A lone glycine interrupts the side chains along one helical stretch of the binding site on the target, a bacterial phage tail tape measure protein. Valine, leucine and isoleucine surround it as part of a long, mostly hydrophobic surface.

Target sequence: MADEVYMDIPAVRNMAKQFGNIGETLDAVNKVLEGLLTILKTTAFIGLVGGYALIGFIEMIKPYIEQMAEKCRELMDDLNKSVDAYERGDALGATRFY

Starting minibinder, 80 residues: MNLKDANLTGAELQRLMRQFARIVRRLLQYVIDNLKGIVNVLEAKKHKSHHDHHIIKTAKTMIKILKAIIKFLKEKFKID

Modelled complex:
């Protein structure tokens, strides 16, 4: 008899949902950061030395936020796919998520 | 209200900027707290798959980056 792969389906689906929520929250962070950029770029504030430094800071961190949001969505998809495979009766389960 | 239509002074603009920065900090802390929760659940498992170890490593890296971003945010915008 082949070894049975146990999966706590509700726990894995909840973790996928948590990563989805995290990704959405990071998207919201980027929207707020865009608001900051708009303020800095469209007001007289841009003429201050601090204003240019703040623009540079925001532009530096936005790609990290974007990449983490995308990674969270990838992890959510991977977790849901693992549950889907398990529910189809894949006794060994998919463990190629890397 | 359209921010472009507002006649904001430098002081008012600084306060608005700090408010946005505080929102970002709070959202990032929420993300950190949720990532920590995920790590705690996975680290408590008796048997961890390669996928579990990958998630733990990825989440811990995200937490480190997010904490660094929060630190810079506090310094650049002078918020708590």
């Amino acid at each position: 008899m082949a070894d049975e792969v146990y999966m706590d389906i509700p726990a894995v689906r909840n973790m996928a949902k948590q990563f989805g929520n995290i990704g959405e929250t990071l998207d919201a962070v980027n929207k707020v950061l865009e608001g900051l950029l708009t303020i800095l770029k469209t007001t007289a504030f841009i003429g201050l030395v601090g204003g240019y430094a703040l623009i540079g800071f925001i532009e530096m961190i936005k790609p990290y936020i974007e990449q983490m949001a995308e990674k969270c969505r990838e992890l959510m998809d991977d977790l849901n796919k693992s549950v889907d495979a398990y529910e189809r009766g894949d006794a060994l389960g998919a463990t190629r998520f890397y | 209200m359209n921010l472009k239509d507002a006649n904001l002074t430098g002081a008012e603009l600084q306060r608005l900027m700090r408010q946005f920065a505080r929102i970002v900090r709070r959202l990032l802390q929420y993300v950190i707290d949720n990532l920590k929760g995920i790590v705690n659940v996975l680290e408590a498992k008796k048997h961890k798959s390669h996928h579990d170890h990958h998630i733990i490593k990825t989440a811990k890296t995200m937490i480190k980056i997010l904490k660094a971003i929060i630190k810079f945010l506090k310094e650049k915008f002078k918020i708590d």

All structures and outcomes described here were predicted by a model, and none was tested in the laboratory.

The binder's first helix ran along the target from M15, past that glycine, G35, to the loop residue F45. Its second helix mainly covered the target from L54 to L79. Each mutant was made from and compared with the running best, initially the starting design.

The L35W mutant's predicted affinity for the target decreased sharply. In the first helix, leucine had touched only target I22, whereas tryptophan also reached F19, L26, M68 and C72. However, binder M62 lost target C72 and binder H51 lost target L79, suggesting that the bulky ring crowded the second helix.

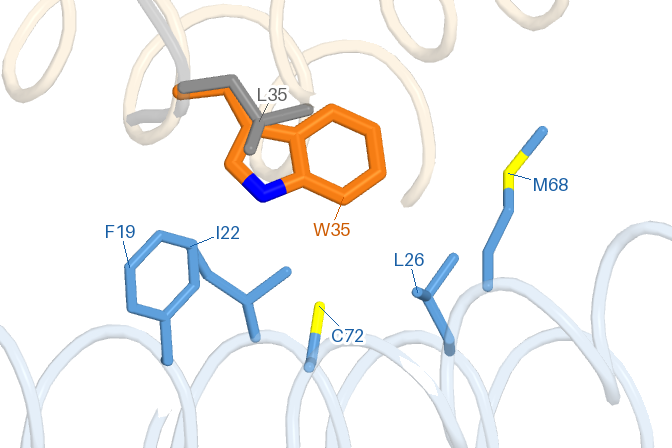
L35W beside target F19, I22, L26, M68 and C72, with the old side chain gray, the new one orange and target residues blue. Dashes in these pictures mark polar contacts in a single prediction; the text follows the consensus of the predictions, so the two can differ.

In the I65V+F77L mutant, modelled recognition of the target was poorer. Both mutations shrank second-helix side chains. Valine only grazed target M68, where isoleucine had rested, and leucine at 77 kept target L54 but gave up L36. Either loss of hydrophobic cover could have been responsible.

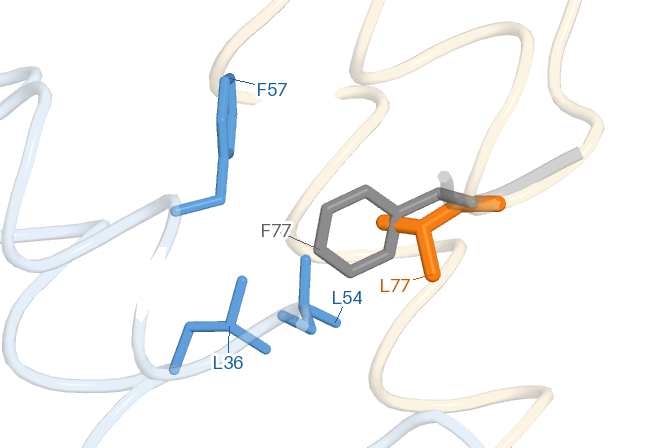
F77L with target L36, L54 and F57.

N34L+M62V was flagged as probably much looser than the running best in the prediction. Binder N34 had lain against target I22, and M62 had spanned target M68, K71 and C72. The mutant could not be placed reliably, so its contacts were unknown and neither mutation could be singled out.

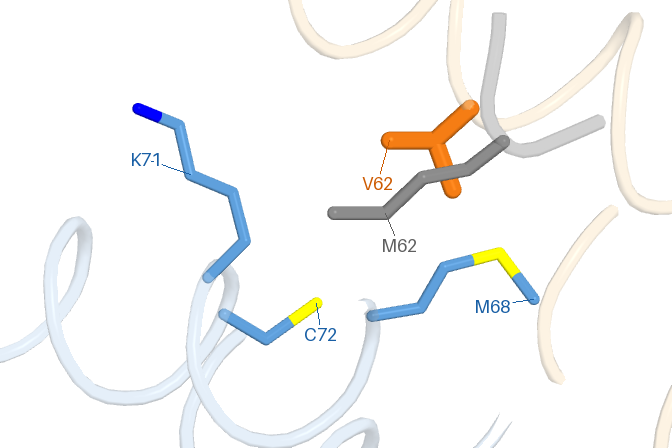
M62V near target M68, K71 and C72.

Compared with the running best, the binder carrying F20L+K46R showed a gain in predicted affinity. In the first helix, F20 had covered target V32, G35, L36 and I39, of which leucine kept V32 and L36. Loop position 46 had no lasting target contact before or after, and binder H51 lost target L79. Leucine may have fitted this aliphatic patch more easily, but the contacts alone did not explain the gain. Both mutations were carried forward.

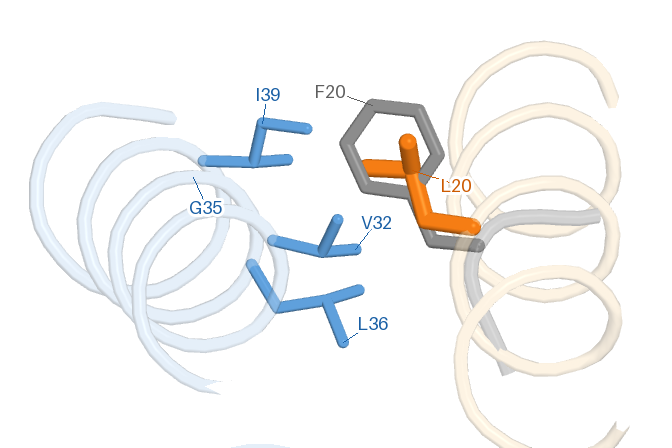
F20L against target V32, G35, L36 and I39.

The N34R substitution reduced computed affinity for the target. Arginine preserved the first-helix contact with target I22 and added a hydrogen bond to Q18. That bond may not have repaid the cost of restraining a long, charged side chain and stripping away some of its water.

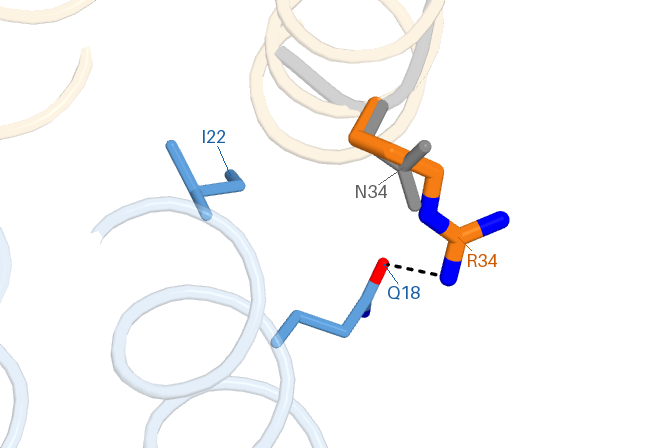
N34R beside target Q18 and I22.

The M17A mutant's predicted affinity increased. This first-helix methionine had pressed against target L36, I39, L40 and F45, while alanine merely brushed L36 and I39. Binder L20 picked up target I39 and binder I23 picked up V32, although binder K76 and F77 left target F57. Removing bulk perhaps let the neighbouring residues settle closer. M17A joined the running best.

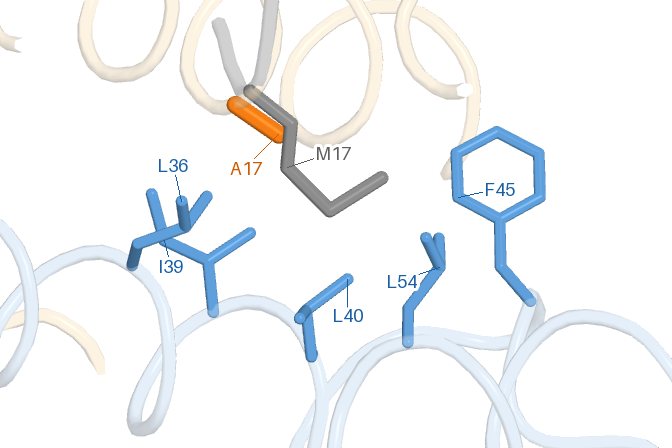
M17A with target L36, I39, L40, F45 and L54.

In the A17M+L35I mutant, recognition was predicted to be poorer. The restored methionine again lay against target L36, I39 and L40, but binder L20 lost I39 and binder M62 lost target K71. Isoleucine at 35 touched target I22, as leucine had. Undoing M17A could have sufficed for the decline, leaving the effect of L35I uncertain.

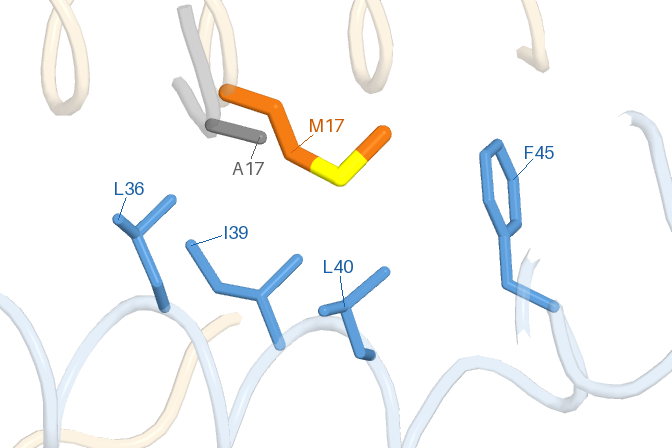
A17M facing target L36, I39, L40 and F45.

The model marked L27V+V31Y as probably far looser than the running best. In the first helix, L27 had contacted target T25 and V29, and V31 had nestled among target I22, T25 and L26. No dependable arrangement emerged for the mutant. Tyrosine may have been too large for valine's space, though it was never tried alone.

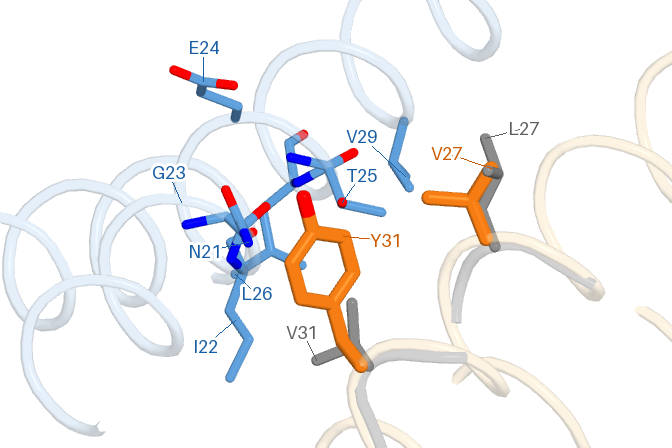
L27V+V31Y laid onto the earlier design's pose, near target I22, T25, L26 and V29.

Relative to the running best, the binder carrying L16Q+L27K showed essentially no change in expected affinity. Glutamine at 16 loosened the contact with target I39, while lysine at 27 retained target T25 and V29 and added A28. Lysine's hydrocarbon stem can stand in for leucine if its charged tip reaches water, as may have happened here. Neither first-helix mutation was kept.

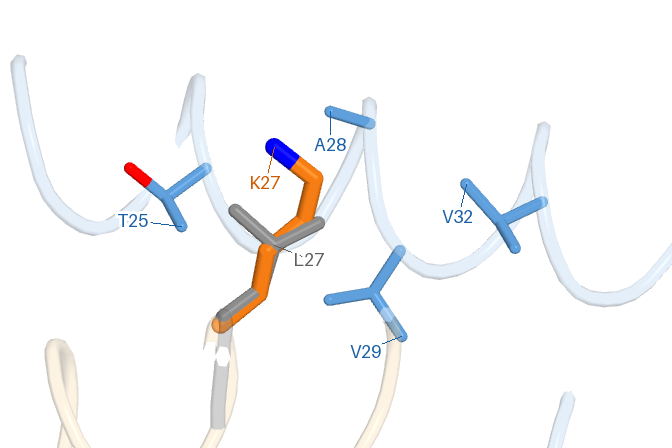
L27K alongside target T25, A28, V29 and V32.

The I69V+F72I substitutions greatly reduced predicted affinity. These second-helix positions still touched target I61 and F57, respectively, so no lost partner explained the drop. Smaller side chains may have filled the space less completely, and F72I also removed a pairing of aromatic rings.

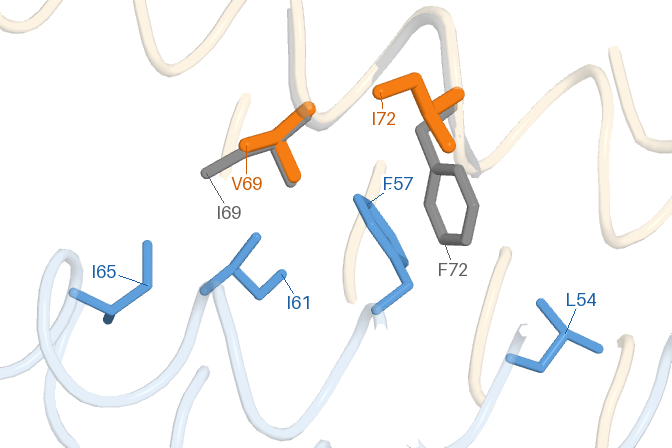
I69V+F72I with target L54, F57, I61 and I65.

The L28F mutant's modelled affinity decreased steeply. Leucine in the first helix had rested on target V29, whereas phenylalanine met target I61 and I65, with the binder sitting differently. The original arrangement probably lacked room for the ring.

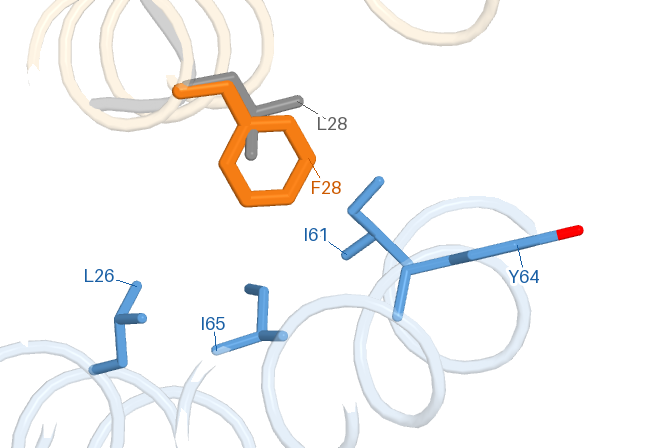
L28F near target L26, I61, Y64 and I65, with the old binder laid onto the new pose.

In the Q14W+L28I mutant, predicted recognition was intact and about unchanged. Within the first helix, position 14 traded target F45 for L54, isoleucine at 28 kept target V29, and binder L27 gained target A28. Position 28 thus seemed to accept a side chain of leucine's size. The pair was not retained.

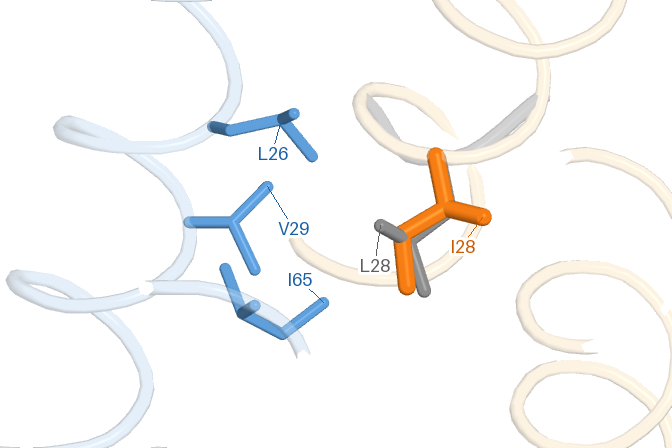
L28I beside target L26, V29 and I65.

N34T+L66F was flagged by the model as probably looser than the running best. Threonine added target Q18 to the existing I22 contact, and phenylalanine in the second helix reached beyond target M68 to L26 and I65. Binder L27 and F72 also gained target A28 and L54, respectively. These additions did not explain the decline: touching more residues need not mean fitting better.

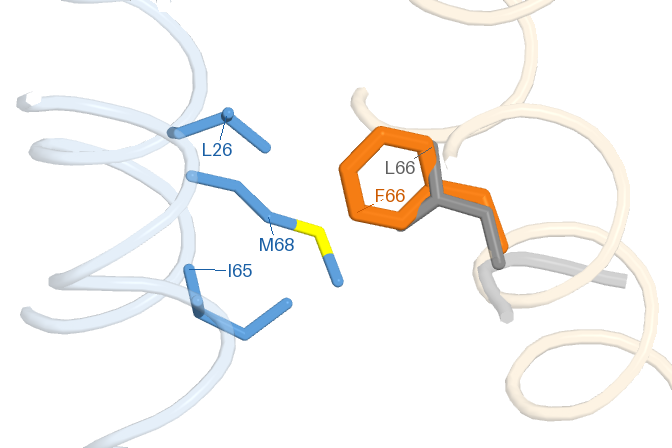
L66F among target L26, I65 and M68.

Against the running best, the binder carrying L27N+L35P showed a large loss of computed affinity. Position 27 still met target T25 and V29, and position 35 still met I22. Binder I55 gained target L79, while M62 lost target K71. Proline lacks the backbone hydrogen that a helix needs and plausibly strained the first helix, though polar asparagine may also have contributed.

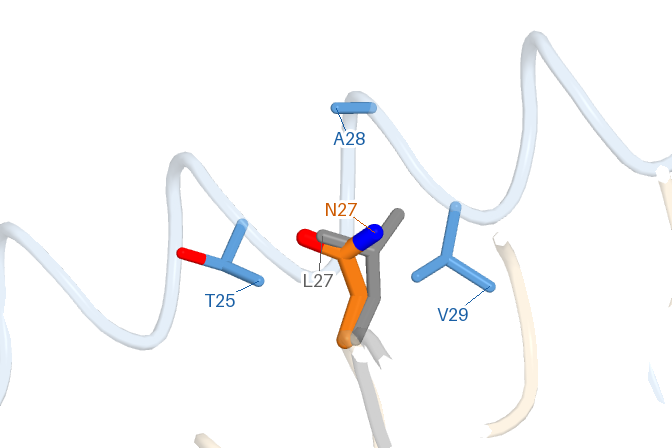
L27N next to target T25, A28 and V29.

The L20M substitution was roughly neutral with respect to predicted affinity. Methionine covered target V32, G35, L36 and I39, just as leucine did in the running best, suggesting that either nonaromatic hydrophobic side chain suited the patch around the glycine. Leucine stayed.

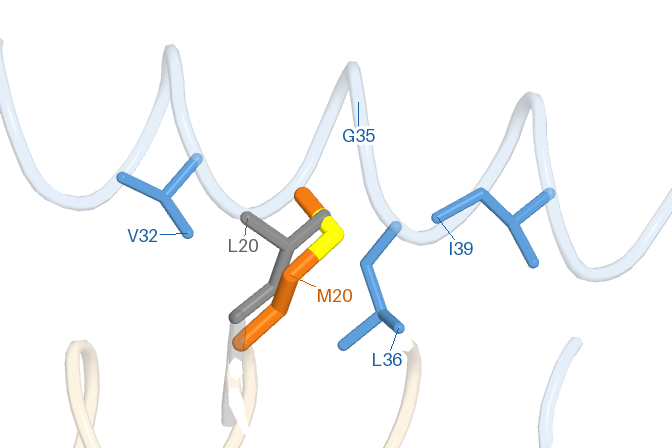
L20M against target V32, G35, L36 and I39.

The L66M mutant's expected affinity was maintained. Methionine preserved the second-helix contact with target M68, consistent with its similar size and character. Binder F72 gained target L54 and binder M62 lost target K71. The mutation was not adopted.

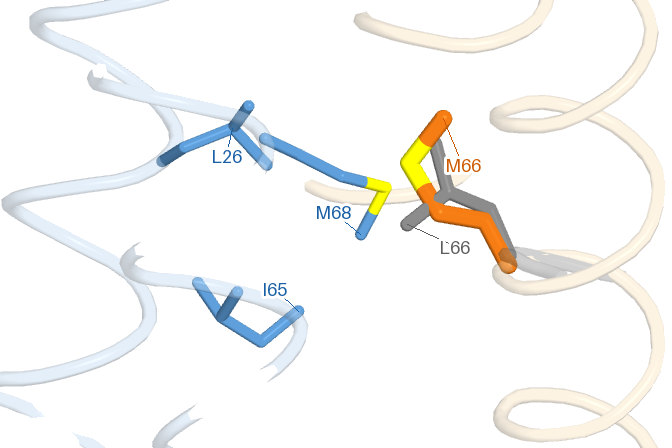
L66M with target L26, I65 and M68.

The overall best design carried M17A+F20L+K46R. It was predicted to bind far better than the start, with a confidently modelled interface.

Final sequence: MNLKDANLTGAELQRLARQLARIVRRLLQYVIDNLKGIVNVLEAKRHKSHHDHHIIKTAKTMIKILKAIIKFLKEKFKID

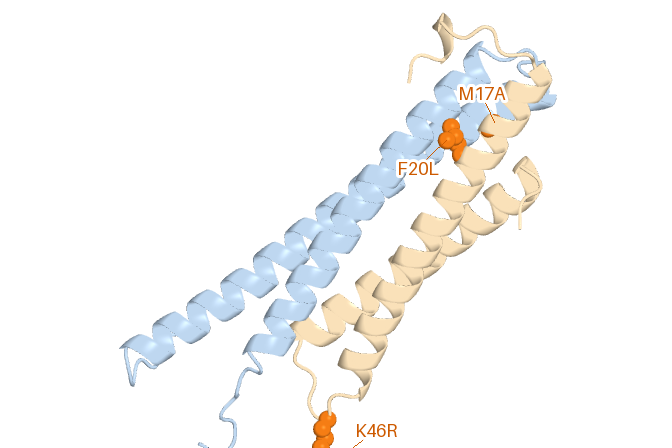
The whole final complex, with the target pale blue, the binder pale orange and the side chains changed by M17A+F20L+K46R as orange spheres.

The predictions favored two helices presenting closely sized hydrophobic side chains. On the binder's first helix, L20, I23 and V24 covered the target around V32, while L28, V31, L35 and I38 continued from target V29 to M15. Position 17 did better with alanine than methionine, position 20 accepted leucine or methionine, and position 28 appeared to suit leucine or isoleucine. Nothing tried at 34 improved on asparagine, while glutamine at 16 and lysine at 27 were tolerated together.

On the second helix, the predictions favored keeping M62, I65 and leucine or methionine at 66 around target M68, with binder I69 on target I61 and the aromatic F72 and F77 on target F57 and L54. They disfavored large rings at binder positions 28 and 35 and arginine at 34. On the less certain evidence of paired mutations, they also argued against tyrosine at 31, proline at 35, phenylalanine at 66, and shrinking the second helix's hydrophobic side chains.